The target is an MmcQ-like protein.

Target sequence: MDPDTVLRLAHEQAMQYPSVVVDHPFGPEYAVYKVRGKMFMMQYELRGVPSINLKIDPLDGEVLRDAYAEIAPGYHMSKKHWITVAGRGDPGEQGETSEQGETESNFDADLLHDLVLESYCLVVAKLPVRDRPVDPMTFGGRNQD

Starting minibinder sequence: MKRTSLGQVRLMLRLRDLFYVLVKKAESEEEKQKYFKMMVKSMSKKLPDEYAEELKREAKKNGAIDETFELAEKHIKKFREELKKLQ

The two are predicted to dock like this:
Amino acid sequence: MDPDTVLRLAHEQAMQYPSVVVDHPFGPEYAVYKVRGKMFMMQYELRGVPSINLKIDPLDGEVLRDAYAEIAPGYHMSKKHWITVAGRGDPGEQGETSEQGETESNFDADLLHDLVLESYCLVVAKLPVRDRPVDPMTFGGRNQD
Amino acid sequence: MKRTSLGQVRLMLRLRDLFYVLVKKAESEEEKQKYFKMMVKSMSKKLPDEYAEELKREAKKNGAIDETFELAEKHIKKFREELKKLQ
């Protein structure tokens, strides 16, 4: 999945969630997505590569970073609780080798969707109950509220 | 109680599978046990208490790694069906 597609799909998903506001507190290069004033995603360029930061459980973040080249420790944030996601190349530009008989790491749109939703729900779960726009136990995305 | 969403349940299945790959690729028994324990801990933090306790009991049995991964998958799928009823 190419870098610009990662940001576009993540943006499209996040904007379907209740009470999401986007602002630029650090200037136009940093789009900060908030729910009730709390950040759950940031979009920016890291060394010229379009990138997003998402909140994650530390154990989940560790295995995801080991499994996907697209996933790194959070830049500018607590590396324990945040990951940085960046797309890799043009899907039509295959590397020299796909490893024999085994699949390369398949970072796909479903994983990206689930990571964005997870970050939103983790942040919502930290809000006072009366401030929560959704129940983070049952919210599955746009379709239910 | 533990915070879980329907989106988290789908991520749990992918995480379970990733841990299994790491267990199968492990070059030492120490590394294998590390990833196995991480899987049990990660799933137990998210599953309902009854499912988490059952998973931990299975994990304590000798040579039960594959069975524990199968039980985790079963529990995650059952939990997904329960969450769908709550909508």
């Amino acid at each position: 999945m190419d870098p610009d597609t990662v940001l576009r799909l993540a943006h499209e998903q996040a904007m379907q969630y209740p009470s999401v506001v986007v602002d630029h507190p650090f200037g136009p290069e940093y789009a900060v997505y908030k729910v009730r004033g709390k950040m759950f995603m940031m979009q920016y360029e890291l060394r010229g590569v379009p990138s997003i930061n998402l909140k994650i459980d530390p154990l989940d973040g560790e295995v995801l970073r080991d499994a996907y080249a697209e996933i790194a420790p959070g830049y500018h944030m607590s590396k324990k609780h945040w990951i940085t996601v960046a797309g890799r190349g043009d899907p039509g530009e295959q590397g020299e080798t796909s490893e024999q008989g085994e699949t390369e790491s398949n970072f796909d749109a479903d994983l990206l969707h689930d990571l964005v939703l997870e970050s939103y729900c983790l942040v919502v779960a930290k809000l006072p109950v009366r401030d929560r726009p959704v129940d983070p136990m049952t919210f599955g995305g746009r379709n239910q509220d | 109680m533990k915070r879980t969403s329907l989106g988290q349940v789908r991520l749990m299945l992918r995480l379970r599978d990733l841990f299994y790959v790491l267990v199968k690729k492990a070059e030492s028994e120490e590394e294998k046990q590390k990833y196995f324990k991480m899987m049990v801990k990660s799933m137990s933090k998210k599953l309902p208490d009854e499912y988490a306790e059952e998973l931990k009991r299975e994990a304590k049995k000798n040579g039960a790694i594959d069975e524990t991964f199968e039980l985790a998958e079963k529990h995650i799928k059952k939990f997904r069906e329960e969450l769908k009823k709550l909508q």

Every structure and outcome here is computed, and none has been confirmed by experiment.

What happens when the binder changes from R to N at position 3 and from L to A at position 83? Predicted binding is weaker, so the starting design remains the current lead. R3, in the binder's opening loop, forms a salt bridge with target E118 and rests against target M137. The shorter, neutral asparagine only grazes target M137 and T138. Losing the charge pair may matter, but the mutation in helix 4 could also contribute, even without a lasting target contact.

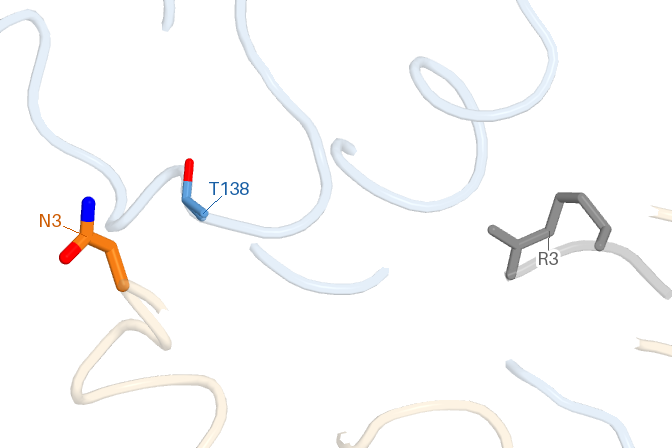
R to N at position 3 near target T138, with the old binder laid onto the new pose, the old side chain gray, the new one orange and the target blue. Each close-up shows one of several predicted models, with close polar atoms joined by dashes; the discussion ignores those that don't recur across predictions.

How does L to W at position 18 fare? It is far inferior by the score. L18 sits in helix 1 against target A67 and Y68, and with tryptophan there, the binder cannot be placed reliably. The double ring is probably too bulky for this spot.

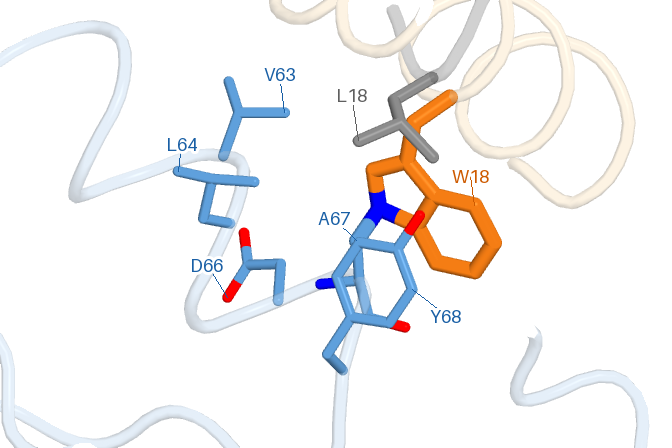
L to W at position 18, beside target V63, L64, A67 and Y68.

What about T to F at position 4, R to V at position 14 and M to I at position 38 together? This step is predicted to diminish binding sharply, and it leaves the pose uncertain. In the current lead, loop residue T4 brushes target P136 through T138, and M38 in helix 2 leans on target E62. R14 in helix 1 pairs with target D108 and lies against target L111. Valine cannot supply that salt bridge, though the three effects cannot be separated.

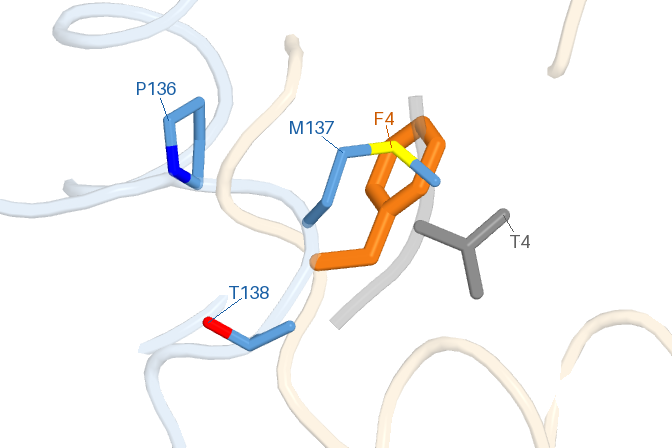
T to F at position 4, with the variant laid onto the earlier pose near target P136, M137 and T138.

What does L to A at position 15 do? Predicted binding becomes much weaker. L15 reaches from helix 1 to target D60 and L64, while the alanine variant has no dependable placement. This suggests that leucine fills a space that a lone methyl group cannot.

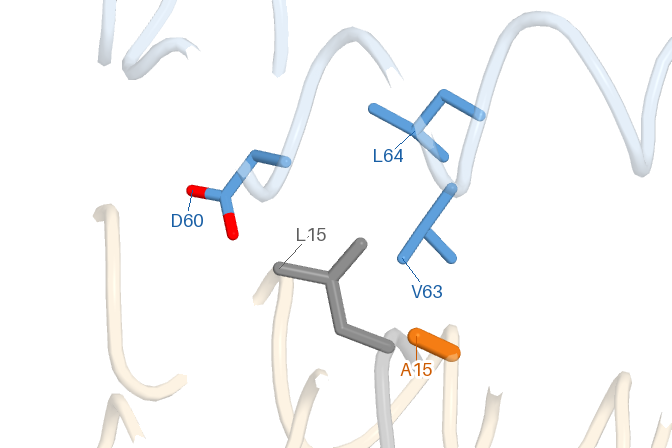
L to A at position 15, facing target D60, V63 and L64.

How does L to M at position 18 compare with the current lead? It is inferior by the score. Methionine keeps the contacts with target A67 and Y68 and also reaches target L64, so touching more residues is no guarantee of improvement. Its long, flexible chain may be awkward to accommodate here.

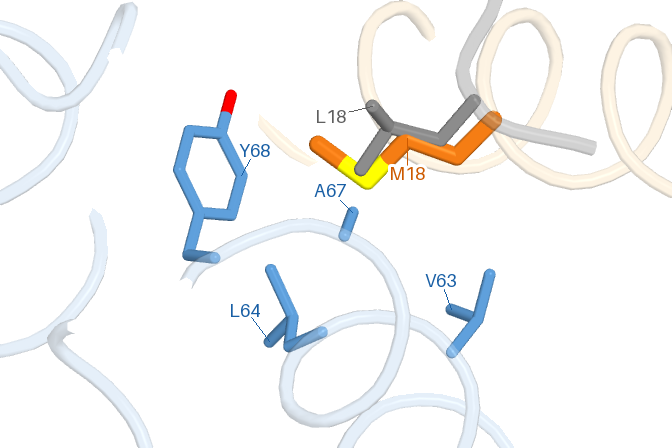
L to M at position 18, among target V63, L64, A67 and Y68.

What comes of pairing T to Y at position 4 with Q to E at position 8? Binding is predicted to be far weaker, with no clear arrangement for the complex. Binder T4 has only a light touch on the target, while Q8 in helix 1 lies against target E118 and hydrogen bonds to it. Glutamate would put two negative charges side by side. Repulsion is a plausible cause, although the large tyrosine may share the blame.

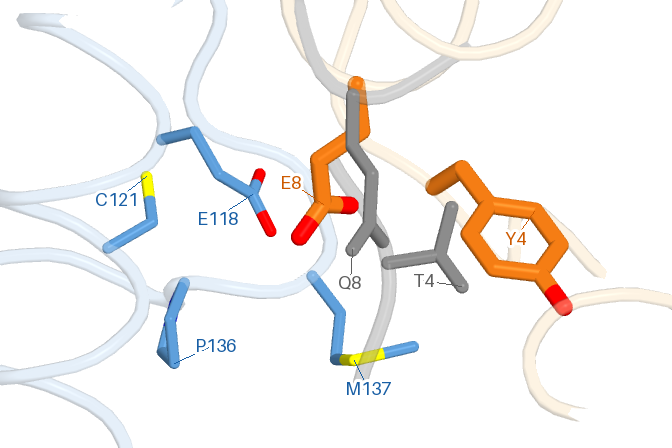
Q to E at position 8 and T to Y at position 4, near target E118, C121, P136 and M137.

Does L to E at position 83 make a difference? The variant is far inferior by the score. Neither side chain at this helix 4 position keeps in touch with the target, yet the pose moves. Binder S5 and L6 pick up contacts with target M137, and binder R14 pairs with target D114. Those gains do not explain the result. Perhaps replacing a hydrophobic residue with a charged one disturbs the binder's own fold.

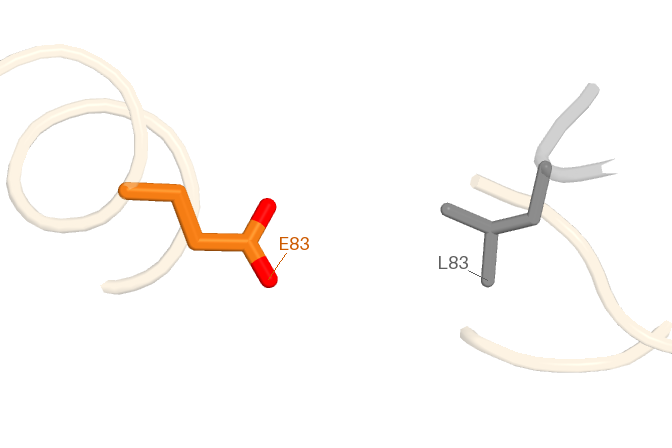
L to E at position 83, with the old binder laid onto the new pose and no target residue near enough to draw.

What is the effect of L to A at position 18? It is predicted to boost binding greatly, and this variant becomes the current lead. Where leucine presses on target A67 and Y68, alanine merely skims target V63 and A67. Elsewhere, binder L11 meets target D114, binder L22 meets target D66, and binder R14 hydrogen bonds to the backbone of target N106, while binder Q8 loses its grip on target E118. Given the tryptophan and methionine results, a small side chain probably lets helix 1 settle more comfortably.

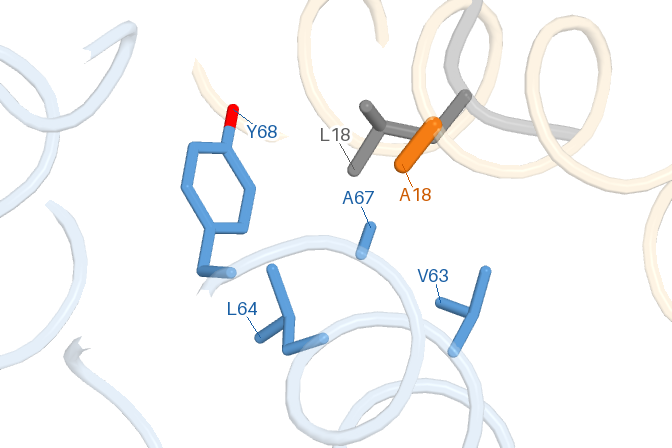
L to A at position 18, opposite target V63, L64, A67 and Y68.

With A18 in place, how do Q to H at position 8 and S to V at position 42 perform? Predicted binding is much weaker, and the pose becomes unreliable. Binder Q8 is now only loosely in touch with target E118, whereas S42 in helix 2 hydrogen bonds to target D60. Valine would replace that hydroxyl with a greasy branch beside a charged group. That looks costly, but histidine may contribute too.

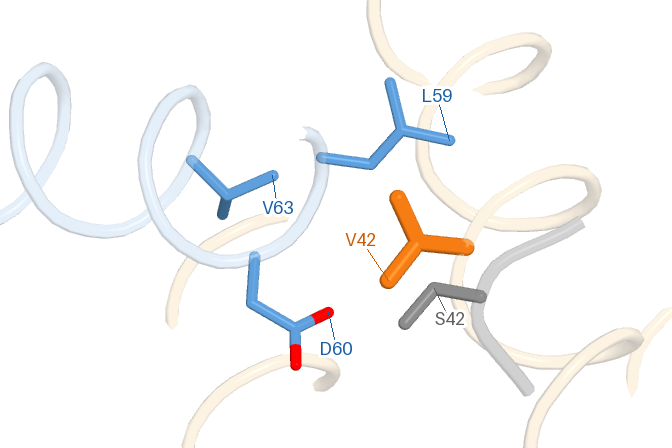
S to V at position 42, beside target L59, D60 and V63.

What follows from T to S at position 4? The score is essentially unchanged, and the current lead stays. Binder T4 hydrogen bonds to the backbone of target M137, while serine only brushes that residue. These loop bonds seem to count for little here.

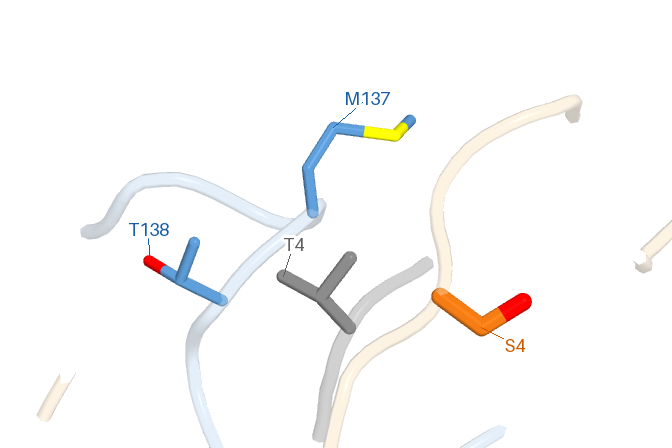
T to S at position 4, next to target M137 and T138.

Where do T to R at position 4, G to P at position 7 and Q to L at position 33 take the design? Predicted binding is stronger, and all three mutations enter the current lead. G7, early in helix 1, hardly reaches target D114 and L117, but proline lays its ring against target L117 and G140. Binder R4 retains a backbone hydrogen bond with target M137, and position 33 in helix 2 stays off the interface. Binder R3 gives up its salt bridge with target E118 and meets target T138, while binder Q8 bonds to the backbone of target P136. This step alone cannot say which mutation helps.

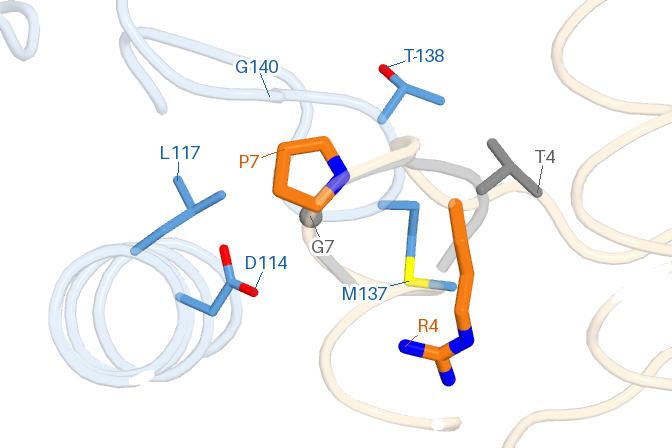
G to P at position 7 and T to R at position 4, with target D114, L117, M137, T138 and G140.

What does P to G at position 7 do on its own? The reversal is predicted to diminish binding, so proline stays. Close contact with target L117 and G140 gives way to a faint touch on target D114 and L117, and binder R4 loses its backbone bond to target M137. This isolates a contribution from proline, which may both cover nonpolar surface and stiffen the start of the helix.

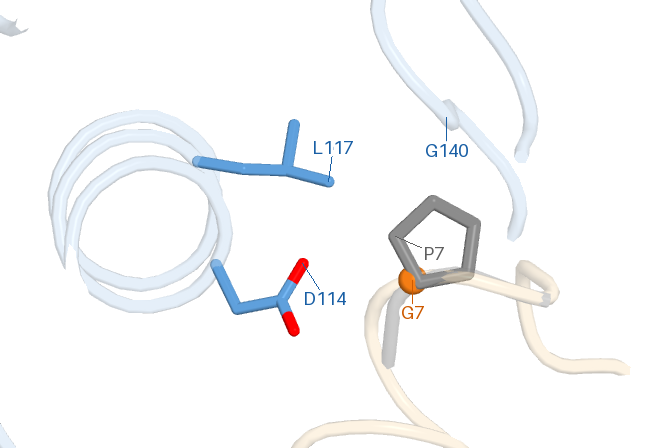
P to G at position 7, near target D114, L117 and G140.

How about L to M at position 11 with Q to N at position 87? The pair is inferior by the score. L11 in helix 1 nestles against target D114, L115 and E118, and methionine keeps only the last of these. In the binder's tail, N87 makes a new contact with target T138. The binder also shifts, bringing its R10 and R14 against target D114 and drawing its R3 and S5 away from target T138. A poorer fit at position 11 is plausible, but either mutation could drive the movement.

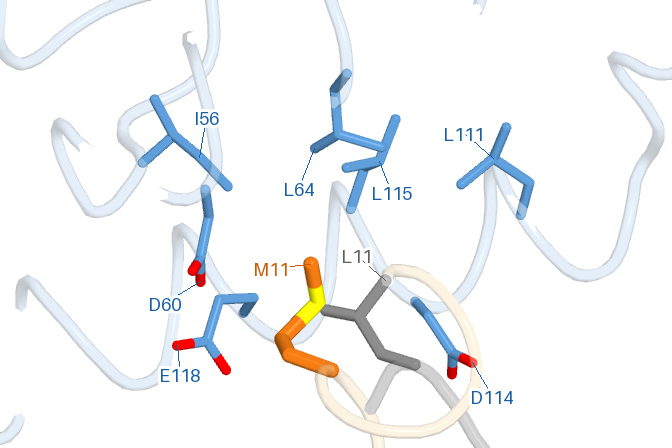
L to M at position 11, amid target residues including L111, D114, L115 and E118.

Does K to H at position 41 change anything? Predicted binding holds about level, and the current lead keeps lysine. Both side chains rest on target L59 from helix 2, so that contact does not appear to need lysine in particular. The backbone bond between binder R4 and target M137 disappears at no evident cost.

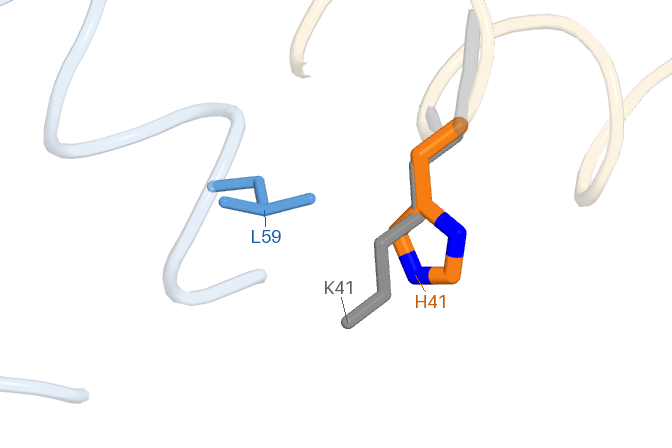
K to H at position 41, against target L59.

What happens with L to R at position 11? This mutation is predicted to diminish binding severely. Arginine forms salt bridges with target D60 and E118 and still lies against target D114 and E118, but it loses target L115. Nearby, binder R10 no longer rests on target D110, and binder R14 drops its hydrogen bond to target Y68. Both replacements for L11 lose target L115, which suggests that a compact hydrophobic fit matters more here than extra charge pairs.

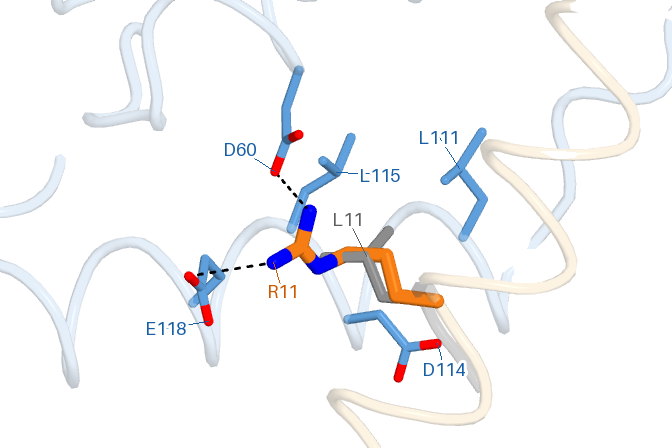
L to R at position 11, with target D60, L111, D114, L115 and E118.

How does the design respond to V to Y at position 21 and M to N at position 38? The result is superior by the score and becomes the current lead. V21 in helix 1 has no lasting target contact, whereas the longer tyrosine reaches target A67. In helix 2, N38 stays against target L59 and replaces methionine's packing against target E62 with a hydrogen bond, while binder K34 loses its salt bridge to that glutamate. The gain could come from the ring's reach, the amide's polar partnership or both.

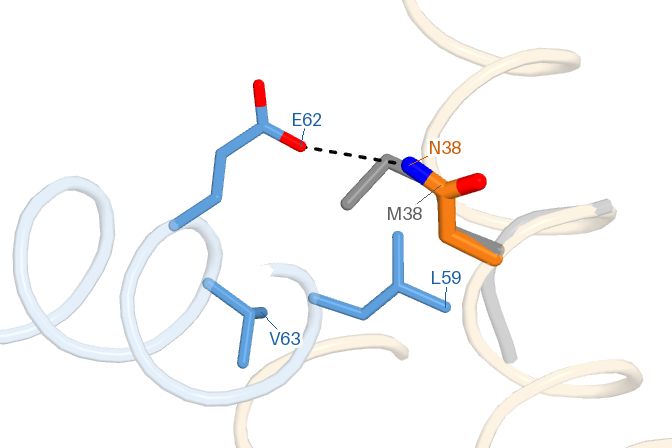
M to N at position 38, beside target L59, E62 and V63.

What do D to E at position 17, Y to G at position 20 and K to R at position 34 add up to? The score scarcely moves, and none is carried forward. Positions 17 and 20 in helix 1 make no consistent target contact before or after. In helix 2, R34 forms a salt bridge with target E62, which lysine only grazes. That bridge may be worth little, or glycine's tendency to loosen helices may offset it.

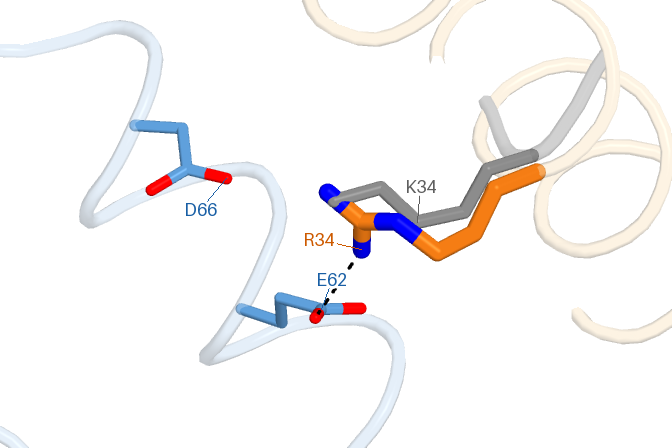
K to R at position 34, near target E62 and D66.

What results from R to T at position 4 together with P to G at position 7? Restoring these starting residues makes predicted binding weaker, so the current lead stands. Binder T4 hydrogen bonds to the backbone of target M137, which R4 now touches only lightly. However, glycine gives up proline's fit against target L117 and G140, binder S5 slips off target T138, and binder Q8 loses its bond to target P136. In light of the earlier single reversal, the missing proline is the likelier cause.

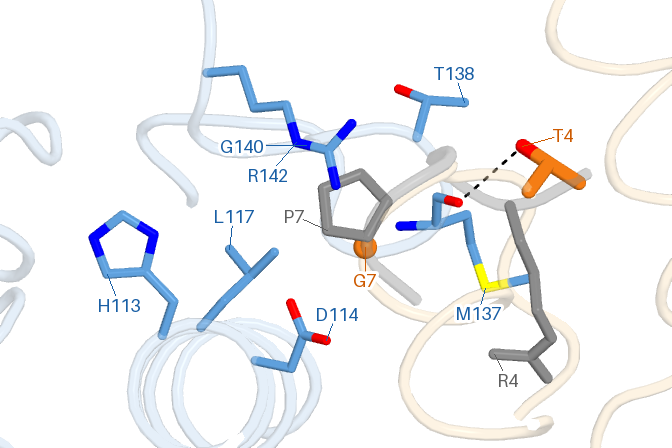
P to G at position 7 and R to T at position 4, near target D114, L117, M137, T138 and G140.

The best design overall is far superior to the start by the score. It carries T to R at position 4, G to P at position 7, L to A at position 18, V to Y at position 21, Q to L at position 33 and M to N at position 38, and its interface is predicted with confidence.

Final sequence: MKRRSLPQVRLMLRLRDAFYYLVKKAESEEEKLKYFKNMVKSMSKKLPDEYAEELKREAKKNGAIDETFELAEKHIKKFREELKKLQ

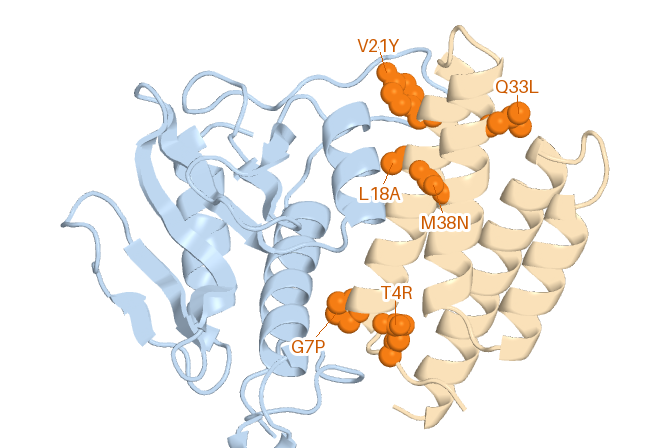
The whole final complex, with the target pale blue, the binder pale orange and the side chains that differ from the start as orange spheres.

For this target, the predictions favor a first helix with carefully sized nonpolar side chains. They prefer proline at position 7 against target L117 and G140, leucine at 11 against target L115, and leucine at 15 against target D60 and L64. Position 18 does best as a small alanine, while binder F19, Y21 and L22 cover the patch formed by target V63, D66 and A67.

Around that core, the favored design offers positive charges and hydrogen bond donors to the target's acids. Binder R10 pairs with target D110 and D114, binder R14 with target D108, and binder S42 and K46 with target D60. Binder Y35 bonds to target D66 and binder N38 to target E62, though N38 shows its benefit only in a joint step with Y21. Binder S5 and Q8 hold the target's backbone at F139 and P136. Several of these roles rest on modelled contacts alone.

The predictions disfavor bulk at binder position 18, alanine at 15, arginine at 11, glycine at 7 and glutamate at 83, even though that last position lies off the interface. More tentatively, since each comes from a combined step, they argue against methionine at 11, an acid at 8 and a nonpolar side chain at 42.